# Minibinder design against an Arthrobacter ATPase

The target is an ATPase from Arthrobacter, possibly a single domain of it, with the sequence: MSGLFSHAAPEPAGGGTGADIRASVRVPADVADAFSGFTEHLHLWWPGAELSVWGAGSFFDLEGGVFVETSADDEEAVWAEVIEREDQREGHRAVSLLWRHRPGPFPATTVELSFDGVGGAAPATTVDLVHGGWPREEGPDGLRGRYEGFWPLALAKYARFMGGAV

The starting design is a 71-residue minibinder: RRRRRRRLTRRERARERLKLLLEGDPKFALRLLRFAEDPDLADFVFDVLAKVFRKNGLRREEREVRRRRRR

Co-folded model of the target and the binder:
Amino acid sequence: MSGLFSHAAPEPAGGGTGADIRASVRVPADVADAFSGFTEHLHLWWPGAELSVWGAGSFFDLEGGVFVETSADDEEAVWAEVIEREDQREGHRAVSLLWRHRPGPFPATTVELSFDGVGGAAPATTVDLVHGGWPREEGPDGLRGRYEGFWPLALAKYARFMGGAV
Amino acid sequence: RRRRRRRLTRRERARERLKLLLEGDPKFALRLLRFAEDPDLADFVFDVLAKVFRKNGLRREEREVRRRRRR
Repeated sequence: MSGLFSHAAPEPAGGGTGADIRASVRVPADVADAFSGFTEHLHLWWPGAELSVWGAGSFFDLEGGVFVETSADDEEAVWAEVIEREDQREGHRAVSLLWRHRPGPFPATTVELSFDGVGGAAPATTVDLVHGGWPREEGPDGLRGRYEGFWPLALAKYARFMGGAV
Repeated sequence: RRRRRRRLTRRERARERLKLLLEGDPKFALRLLRFAEDPDLADFVFDVLAKVFRKNGLRREEREVRRRRRR
């Protein structure tokens, strides 16, 4: 170990250093269908009772690069914005979201999703989620911990929508 | 006074995409009914399936879908 750098990662430039939240499922669908099921059909599987502004009656949709919750009274809350998308590669899709948690001043974090086809006769896709960028100075008081429990539950519902985990 | 012709809401656009998927893959649609937790969405899926079964002469399946929808 020498100088200002060690074998540990370099100090992050302006980002948070809270531990990433990771979740993963494998679904019995090809990459295009797994990606579409996540990005175009959120309203069918999103667990609104677990994470929403207006509860289980809310409508969730990712359209035009914006992840929006709509109430029964047509009020809207922006949860996230797409900041990167990879959808041209064979066997792979990805989307990165600037995640805003709720309408309000909480610092944004990043949710990254990757969809990687599994070789074989039957279609299958591994879906990996990483929720990172947690602010150092806030710690994980409730909000990060809430997402630690939420993402595995959400991916389990998504996998059931897609035909069950494999 | 002006009407917004042909303007679909987010819900309507999502339902149109779903309708096309259900019409193209009725077996997927049947699996979706086991998952649908939103009553309004379930009603929409039932309506599309009943039409698909009717179009294809699948009267028993159509009646079963309509029976399940009652409750």

The site spans several parts of the target fold. Helices contribute H41, H43, L44, W45, K157, R160, F161 and M162. Strands contribute F59, V68, T70, S71 and the acidic D61, E63, D74 and E76, with loop residues nearby.

All structures and outcomes here are computational predictions, untested by experiment. Each candidate mutates the best binder so far, called the parent. The first parent is the starting design, which the model cannot place on the target with confidence.

## 1. R10Y/R17K/L18F

All three positions lie in binder helix 1, and their contacts in the parent are unknown. In the prediction, R10Y/R17K/L18F seems to diminish affinity. The candidate also lacks a reliable pose, so the loss cannot be traced to the added rings or the shorter basic side chain. The parent stays.

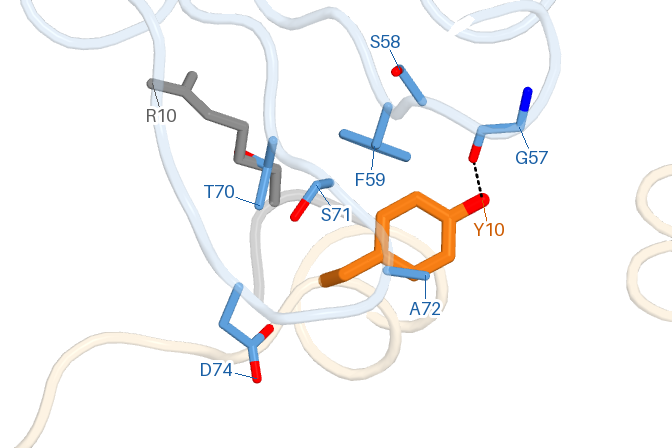
R10Y near target F59, T70 and D74, with the parent overlaid on the new pose (old side chain gray, new one orange, target residues blue). Each close-up shows one of several predicted models, with close polar atoms joined by dashes; the text goes by what most predictions agree on, which may be fewer bonds.

## 2. R10Y/R13H/F28L

Two helix 1 arginines become ring-bearing residues, and F28 in helix 2 becomes a smaller aliphatic one. None has an established target partner. The mutant is classified as affinity-reducing by the prediction. It carries less positive charge, but its placement is too uncertain to link that to the result. It is dropped.

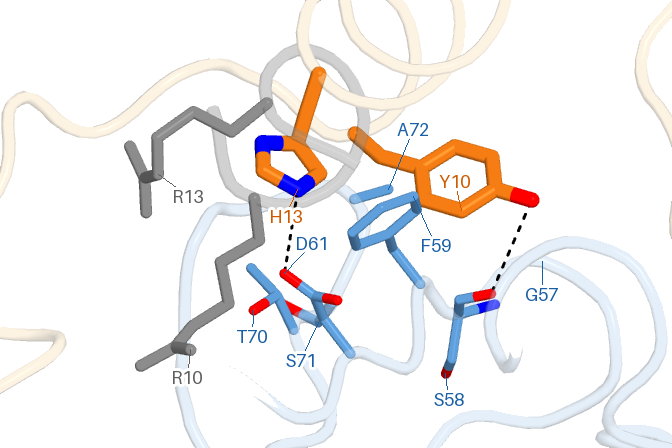
R10Y and R13H near target F59, D61 and T70, with the parent overlaid on the new pose.

## 3. R11A/R17E/L18F

In helix 1 of the still unplaced parent, one arginine is truncated, another is reversed in charge, and a leucine becomes aromatic. According to the structural model, R11A/R17E/L18F decreases binding to the target. Less positive charge could be unfavorable near the target's acidic strands, though no dependable pose supports this reading. The parent is unchanged.

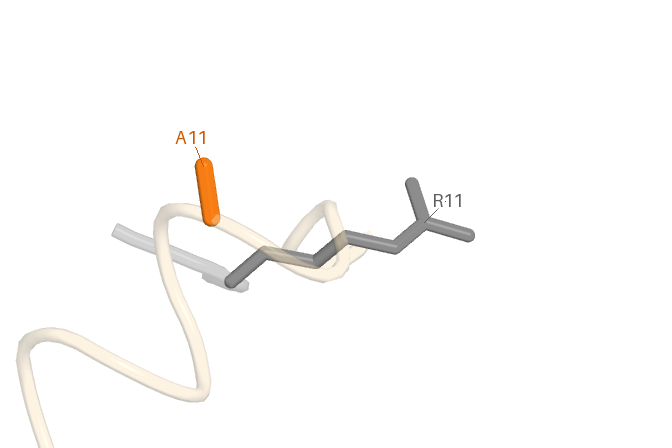
R11A, with the parent overlaid on the new pose and no target residue close enough to draw.

## 4. R13P/F35L

R13 is in binder helix 1 and F35 in helix 2, both without known contacts. R13P/F35L is predicted to diminish affinity, and is discarded. The binding mode remains unresolved. Proline lacks the backbone NH that a helix uses for hydrogen bonding and may distort helix 1, but the lost phenyl ring could matter too.

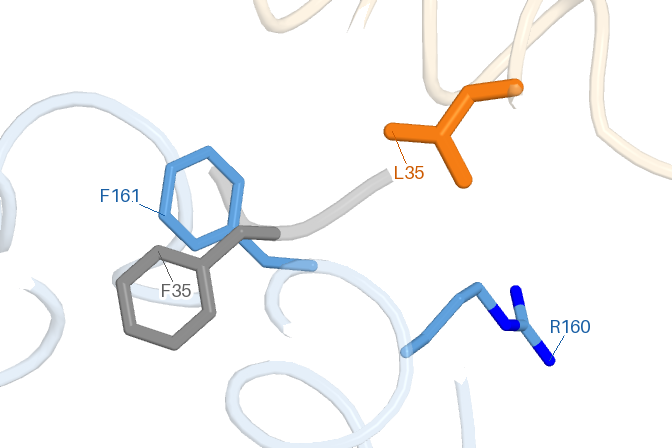
F35L near target R160 and F161, with the parent overlaid on the new pose.

## 5. R11I/R31L/F35W

Arginines in helices 1 and 2 become hydrophobic, and the ring at position 35 grows. What the old residues touch is undetermined. The predicted classification is affinity-reducing. The extra nonpolar surface does not produce a well-defined complex, and no single mutation can be blamed. The parent stays.

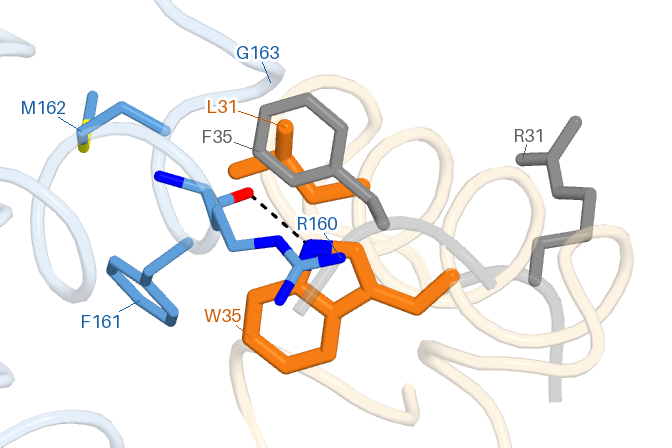
F35W and R31L near target R160, F161 and M162, with the parent overlaid on the new pose.

## 6. R10K/L32F

This pair keeps the charge at position 10 in helix 1 and the hydrophobic character at position 32 in helix 2. Neither parent residue has assigned contacts. The model predicts that R10K/L32F decreases binding. Even these conservative changes are unfavorable together, for reasons the uncertain pose cannot reveal. Neither is kept.

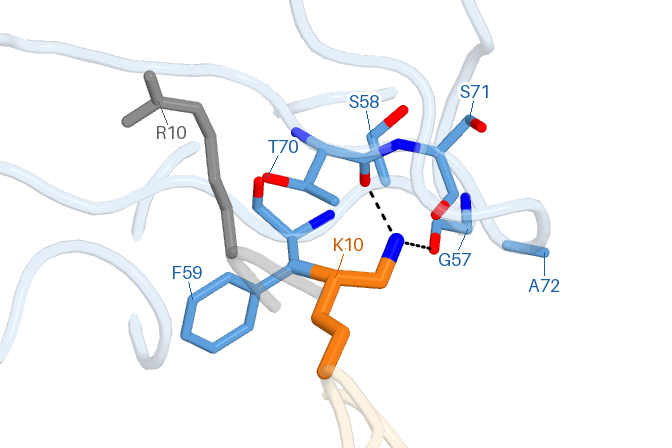
R10K near target F59, T70 and S71, with the parent overlaid on the new pose.

## 7. R10H/R17H

Two arginines on one face of helix 1, with no partners yet defined, become histidine. Computed affinity seems to fall with R10H/R17H. Histidine is shorter and mostly neutral, so it would pair less well with target carboxylates. That is conjecture, as this candidate has no trustworthy pose either. The starting design remains the parent.

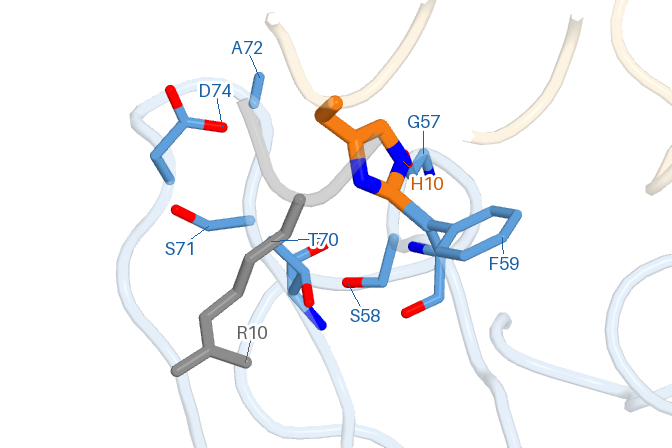
R10H near target F59, T70 and D74, with the parent overlaid on the new pose.

## 8. D38E/D40E/R70A

D38 in helix 2 and D40 in the following loop each lengthen by one methylene, and R70 in the C-terminal tail is truncated. Their parent contacts are unknown. The model classifies the mutant as affinity-enhancing, and it becomes the parent.

The binder now adopts a confident pose. Its E38 forms a salt bridge with target R160, E40 only grazes target A56, and A70 has no stable partner. The longer reach of glutamate toward R160 is a plausible cause, although it is not tested alone.

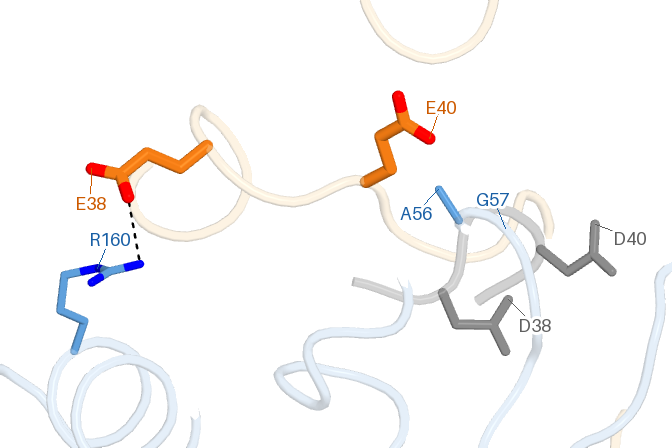
D38E and D40E with target A56, G57 and R160, the parent overlaid on the new pose.

## 9. R17K/L32E

Binder R17, in helix 1, is salt-bridged to target D61 and E63. Binder L32, in helix 2, rests against target L44 and F161. According to the structural model, R17K/L32E decreases binding to the target.

The pose becomes unreliable again. Glutamate would put a charge against a hydrophobic surface, and lysine may span the neighboring acids less well than arginine's broad guanidinium group. Either could account for the loss, and candidate 8 remains the parent.

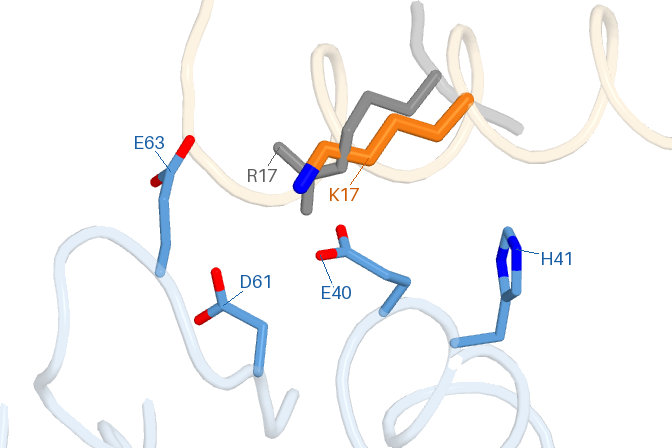
R17K with target E40, H41, D61 and E63.

## 10. R11L/R31Y/F35W

In helix 1, binder R11 lies against target F59, hydrogen-bonds to the backbone of T70 and S71, and pairs with D74. In helix 2, R31 hydrogen-bonds to the backbone of target F161, while F35 nestles among target W45, K157, R160 and F161. R11L/R31Y/F35W is predicted to diminish affinity sharply.

No well-defined pose survives. Leucine cannot supply arginine's hydrogen bonds, tyrosine has a different geometry, and tryptophan may be too large for the space around position 35. Their separate effects are unknown, and all are rejected.

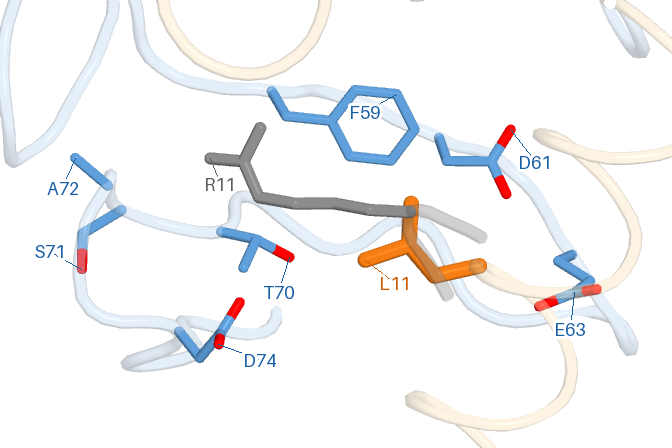
R11L near target F59, T70, S71 and D74, with the candidate overlaid on the parent's pose.

## 11. R10M/F28N

Binder R10 forms a salt bridge with target E63 and leans on V68. Binder F28 makes hydrophobic contact with target L44 and F161. The predicted classification is strongly affinity-reducing.

The model can no longer place the binder with confidence. Methionine keeps a long side chain but loses the charge, and asparagine replaces a nonpolar ring with a small amide. The candidate probably weakens the helix 1 and helix 2 contacts at once. The parent stays.

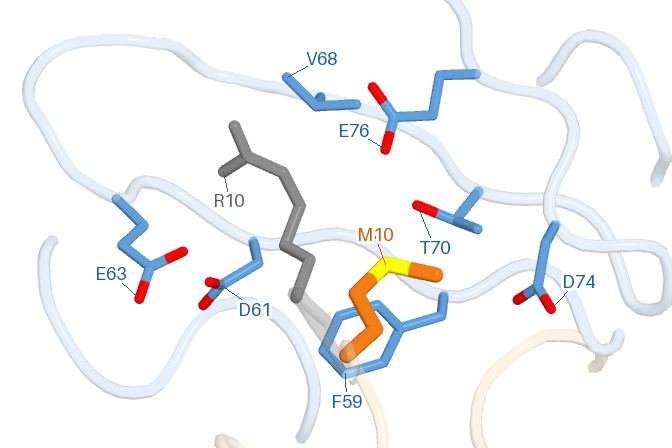
R10M near target E63, V68 and E76, with the candidate overlaid on the parent's pose.

## 12. R1S/L21V/E40D

Binder R1, at the N terminus, has no lasting target contact. L21 in helix 1 touches target H41, and loop residue E40, which reverts to the starting aspartate, just brushes target A56. The structural model indicates that R1S/L21V/E40D increases binding, and all three are carried forward.

V21 still meets target H41, while S1 and D40 have no steady partners. Elsewhere, binder R11 loses its hydrogen bond to the target T70 backbone, and F28 loses contact with target L44. These contacts do not explain the gain, but the confident pose evidently does not require glutamate at position 40.

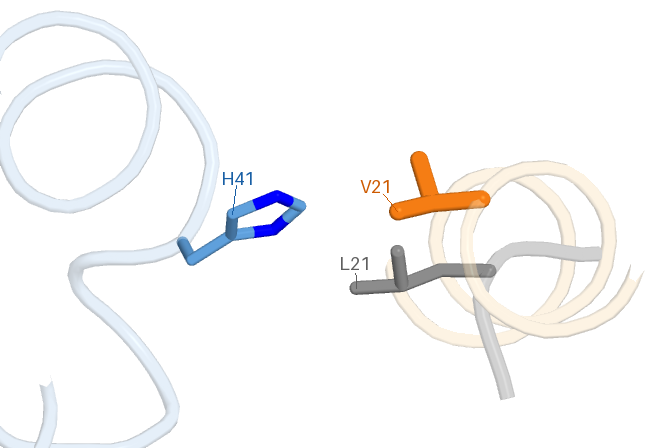
L21V beside target H41.

## 13. L20E/E37Q

Binder L20 in helix 1 does not engage the target, whereas E37 in helix 2 forms a salt bridge with target R160. In the prediction, L20E/E37Q seems to enhance affinity, making it the new parent.

Neither new residue holds a target contact, but others shift. Binder D40 pairs with target K157, A42 meets target F59, and R10 hydrogen-bonds to the target V66 backbone. R10 gives up a salt bridge with target E76, and L32 loses contact with target F161. The E37 salt bridge appears dispensable, perhaps because binder E38 can serve target R160. The gain may come from the rearrangement or from a more polar surface at position 20.

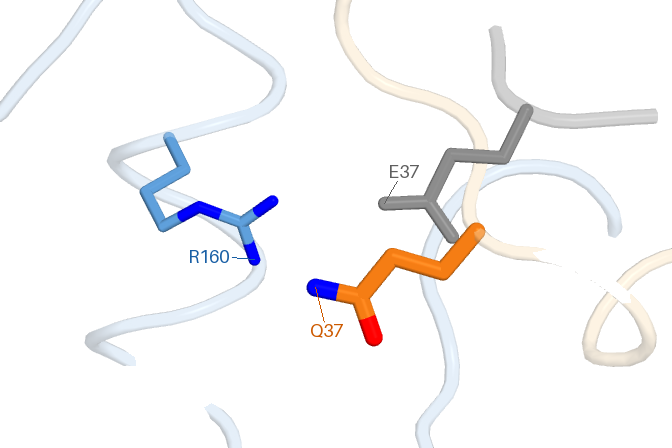
E37Q near target R160.

## 14. P26L/L41N/D47N

Binder L41, in the loop after helix 2, sits against target L44. P26 in helix 2 and D47 in helix 3 make no consistent target contact. The mutant is classified as strongly affinity-reducing by the model.

The pose is no longer dependable. L41N is the natural suspect, since it turns a hydrophobic contact polar, though the other mutations could affect the binder's fold. Candidate 13 remains the parent.

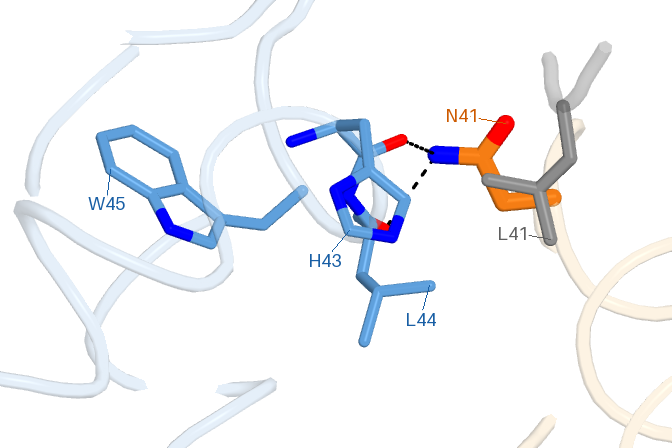
L41N near target H43, L44 and W45.

## 15. L41N/D47N

This candidate leaves P26 in place. It again alters binder L41, which touches target L44, and D47, which has no target partner. According to the structural model, L41N/D47N greatly decreases binding to the target.

The binder again lacks a reliable pose, so P26L is not needed for the loss. An amide probably cannot replace leucine against the target's nonpolar surface, although a contribution from D47N is not excluded. The parent stays.

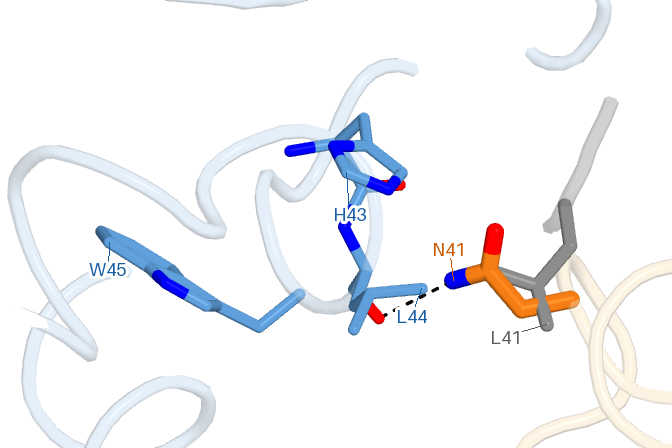
L41N, made here without P26L, near target H43, L44 and W45.

## 16. F46Y/R60A

Binder F46 in helix 3 gains a hydroxyl, and R60 in helix 4 is trimmed to alanine. Neither is in steady contact with the target. F46Y/R60A is predicted to enhance affinity, and both mutations are kept.

The new residues do not engage the target either, so the contacts offer no explanation. An indirect effect on the binder's fold or overall charge is possible.

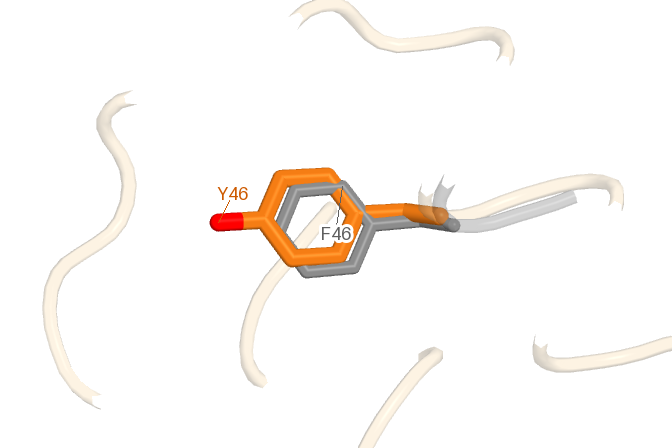
F46Y, with no target residue close enough to draw.

## 17. P26L/P39S/R66E

The mutations replace prolines in helix 2 and the following loop, and reverse a charge in helix 4. None of the old residues has a stable target contact. The predicted classification is affinity-enhancing, and this candidate becomes the parent.

Binder S39 hydrogen-bonds to the backbone of target L44, while L26 and E66 have no target partners. The helix 1 end also shifts: T9 meets target D74, R11 hydrogen-bonds to the target G57 backbone, and R10 regains target E76 while releasing D61 and the V66 backbone. Serine can donate hydrogen bonds that proline cannot, which may explain the gain, but P39S is not isolated.

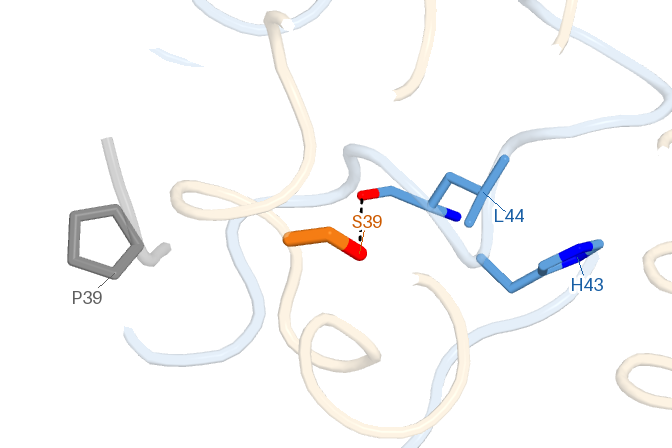
P39S with target H43 and L44, the parent overlaid on the new pose.

## 18. R10Q/E38R

Binder R10 forms salt bridges with target E63 and E76 and rests on V68. Binder E38 lies along target R160 and pairs with its charge, while also making a backbone hydrogen bond to target K157. The model predicts that R10Q/E38R greatly decreases binding.

The confident pose disappears. Glutamine removes the positive charge facing the acidic strands, and arginine at position 38 would face a like charge on target R160. Both probably contribute, and neither is kept.

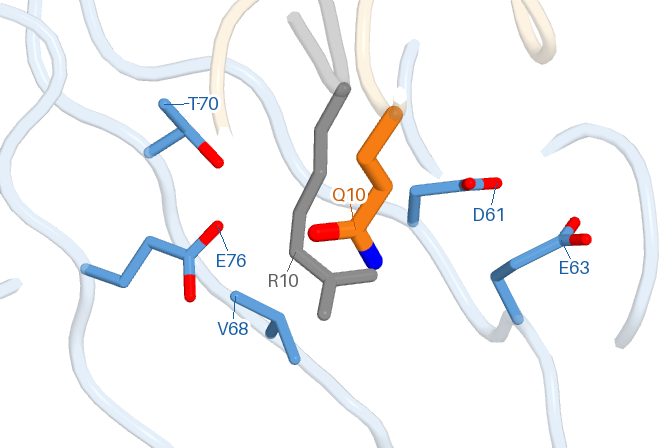
R10Q near target D61, E63, V68 and E76.

## The best design and what the target favors

Candidate 17 is the best overall, with a confident interface and far stronger predicted binding than the start. It carries R1S, L20E, L21V, P26L, E37Q, D38E, P39S, F46Y, R60A, R66E and R70A.

Final sequence: SRRRRRRLTRRERARERLKEVLEGDLKFALRLLRFAQESDLADFVYDVLAKVFRKNGLRAEEREVERRRAR

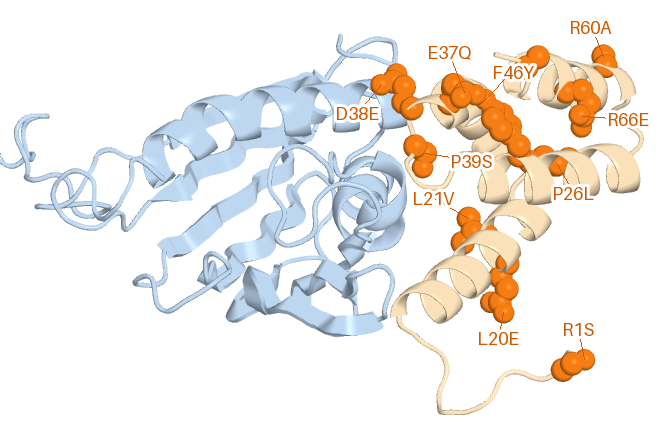
The final complex, with the target pale blue, the binder pale orange and side chains that differ from the start shown as orange spheres.

Along binder helix 1, the predictions favor arginines facing the target's strands. R10 pairs with target E63 and E76, R13 with E63, and R17 with D61 and E63. R11 covers target F59 and hydrogen-bonds to the backbone of G57, T70 and S71.

Beside these charges, the predictions favor a nonpolar face. Binder A14, L18, V21, F28, L32 and L41 together cover target H41, H43, L44, F59 and F161, and F35 fits among target W45, K157, R160 and F161. Polar contacts edge this face: binder R31 to the target F161 backbone, S39 to the L44 backbone, and E38 to R160.

The predictions disfavor candidates that replace the interface arginines, put polar side chains at 28, 32 or 41, change the size of F35, or place a positive charge at 38. Every mutation was tested in combination, so these preferences are inferred, with the clearest support for keeping the arginine-rich helix, the hydrophobic face and an acid opposite target R160 together.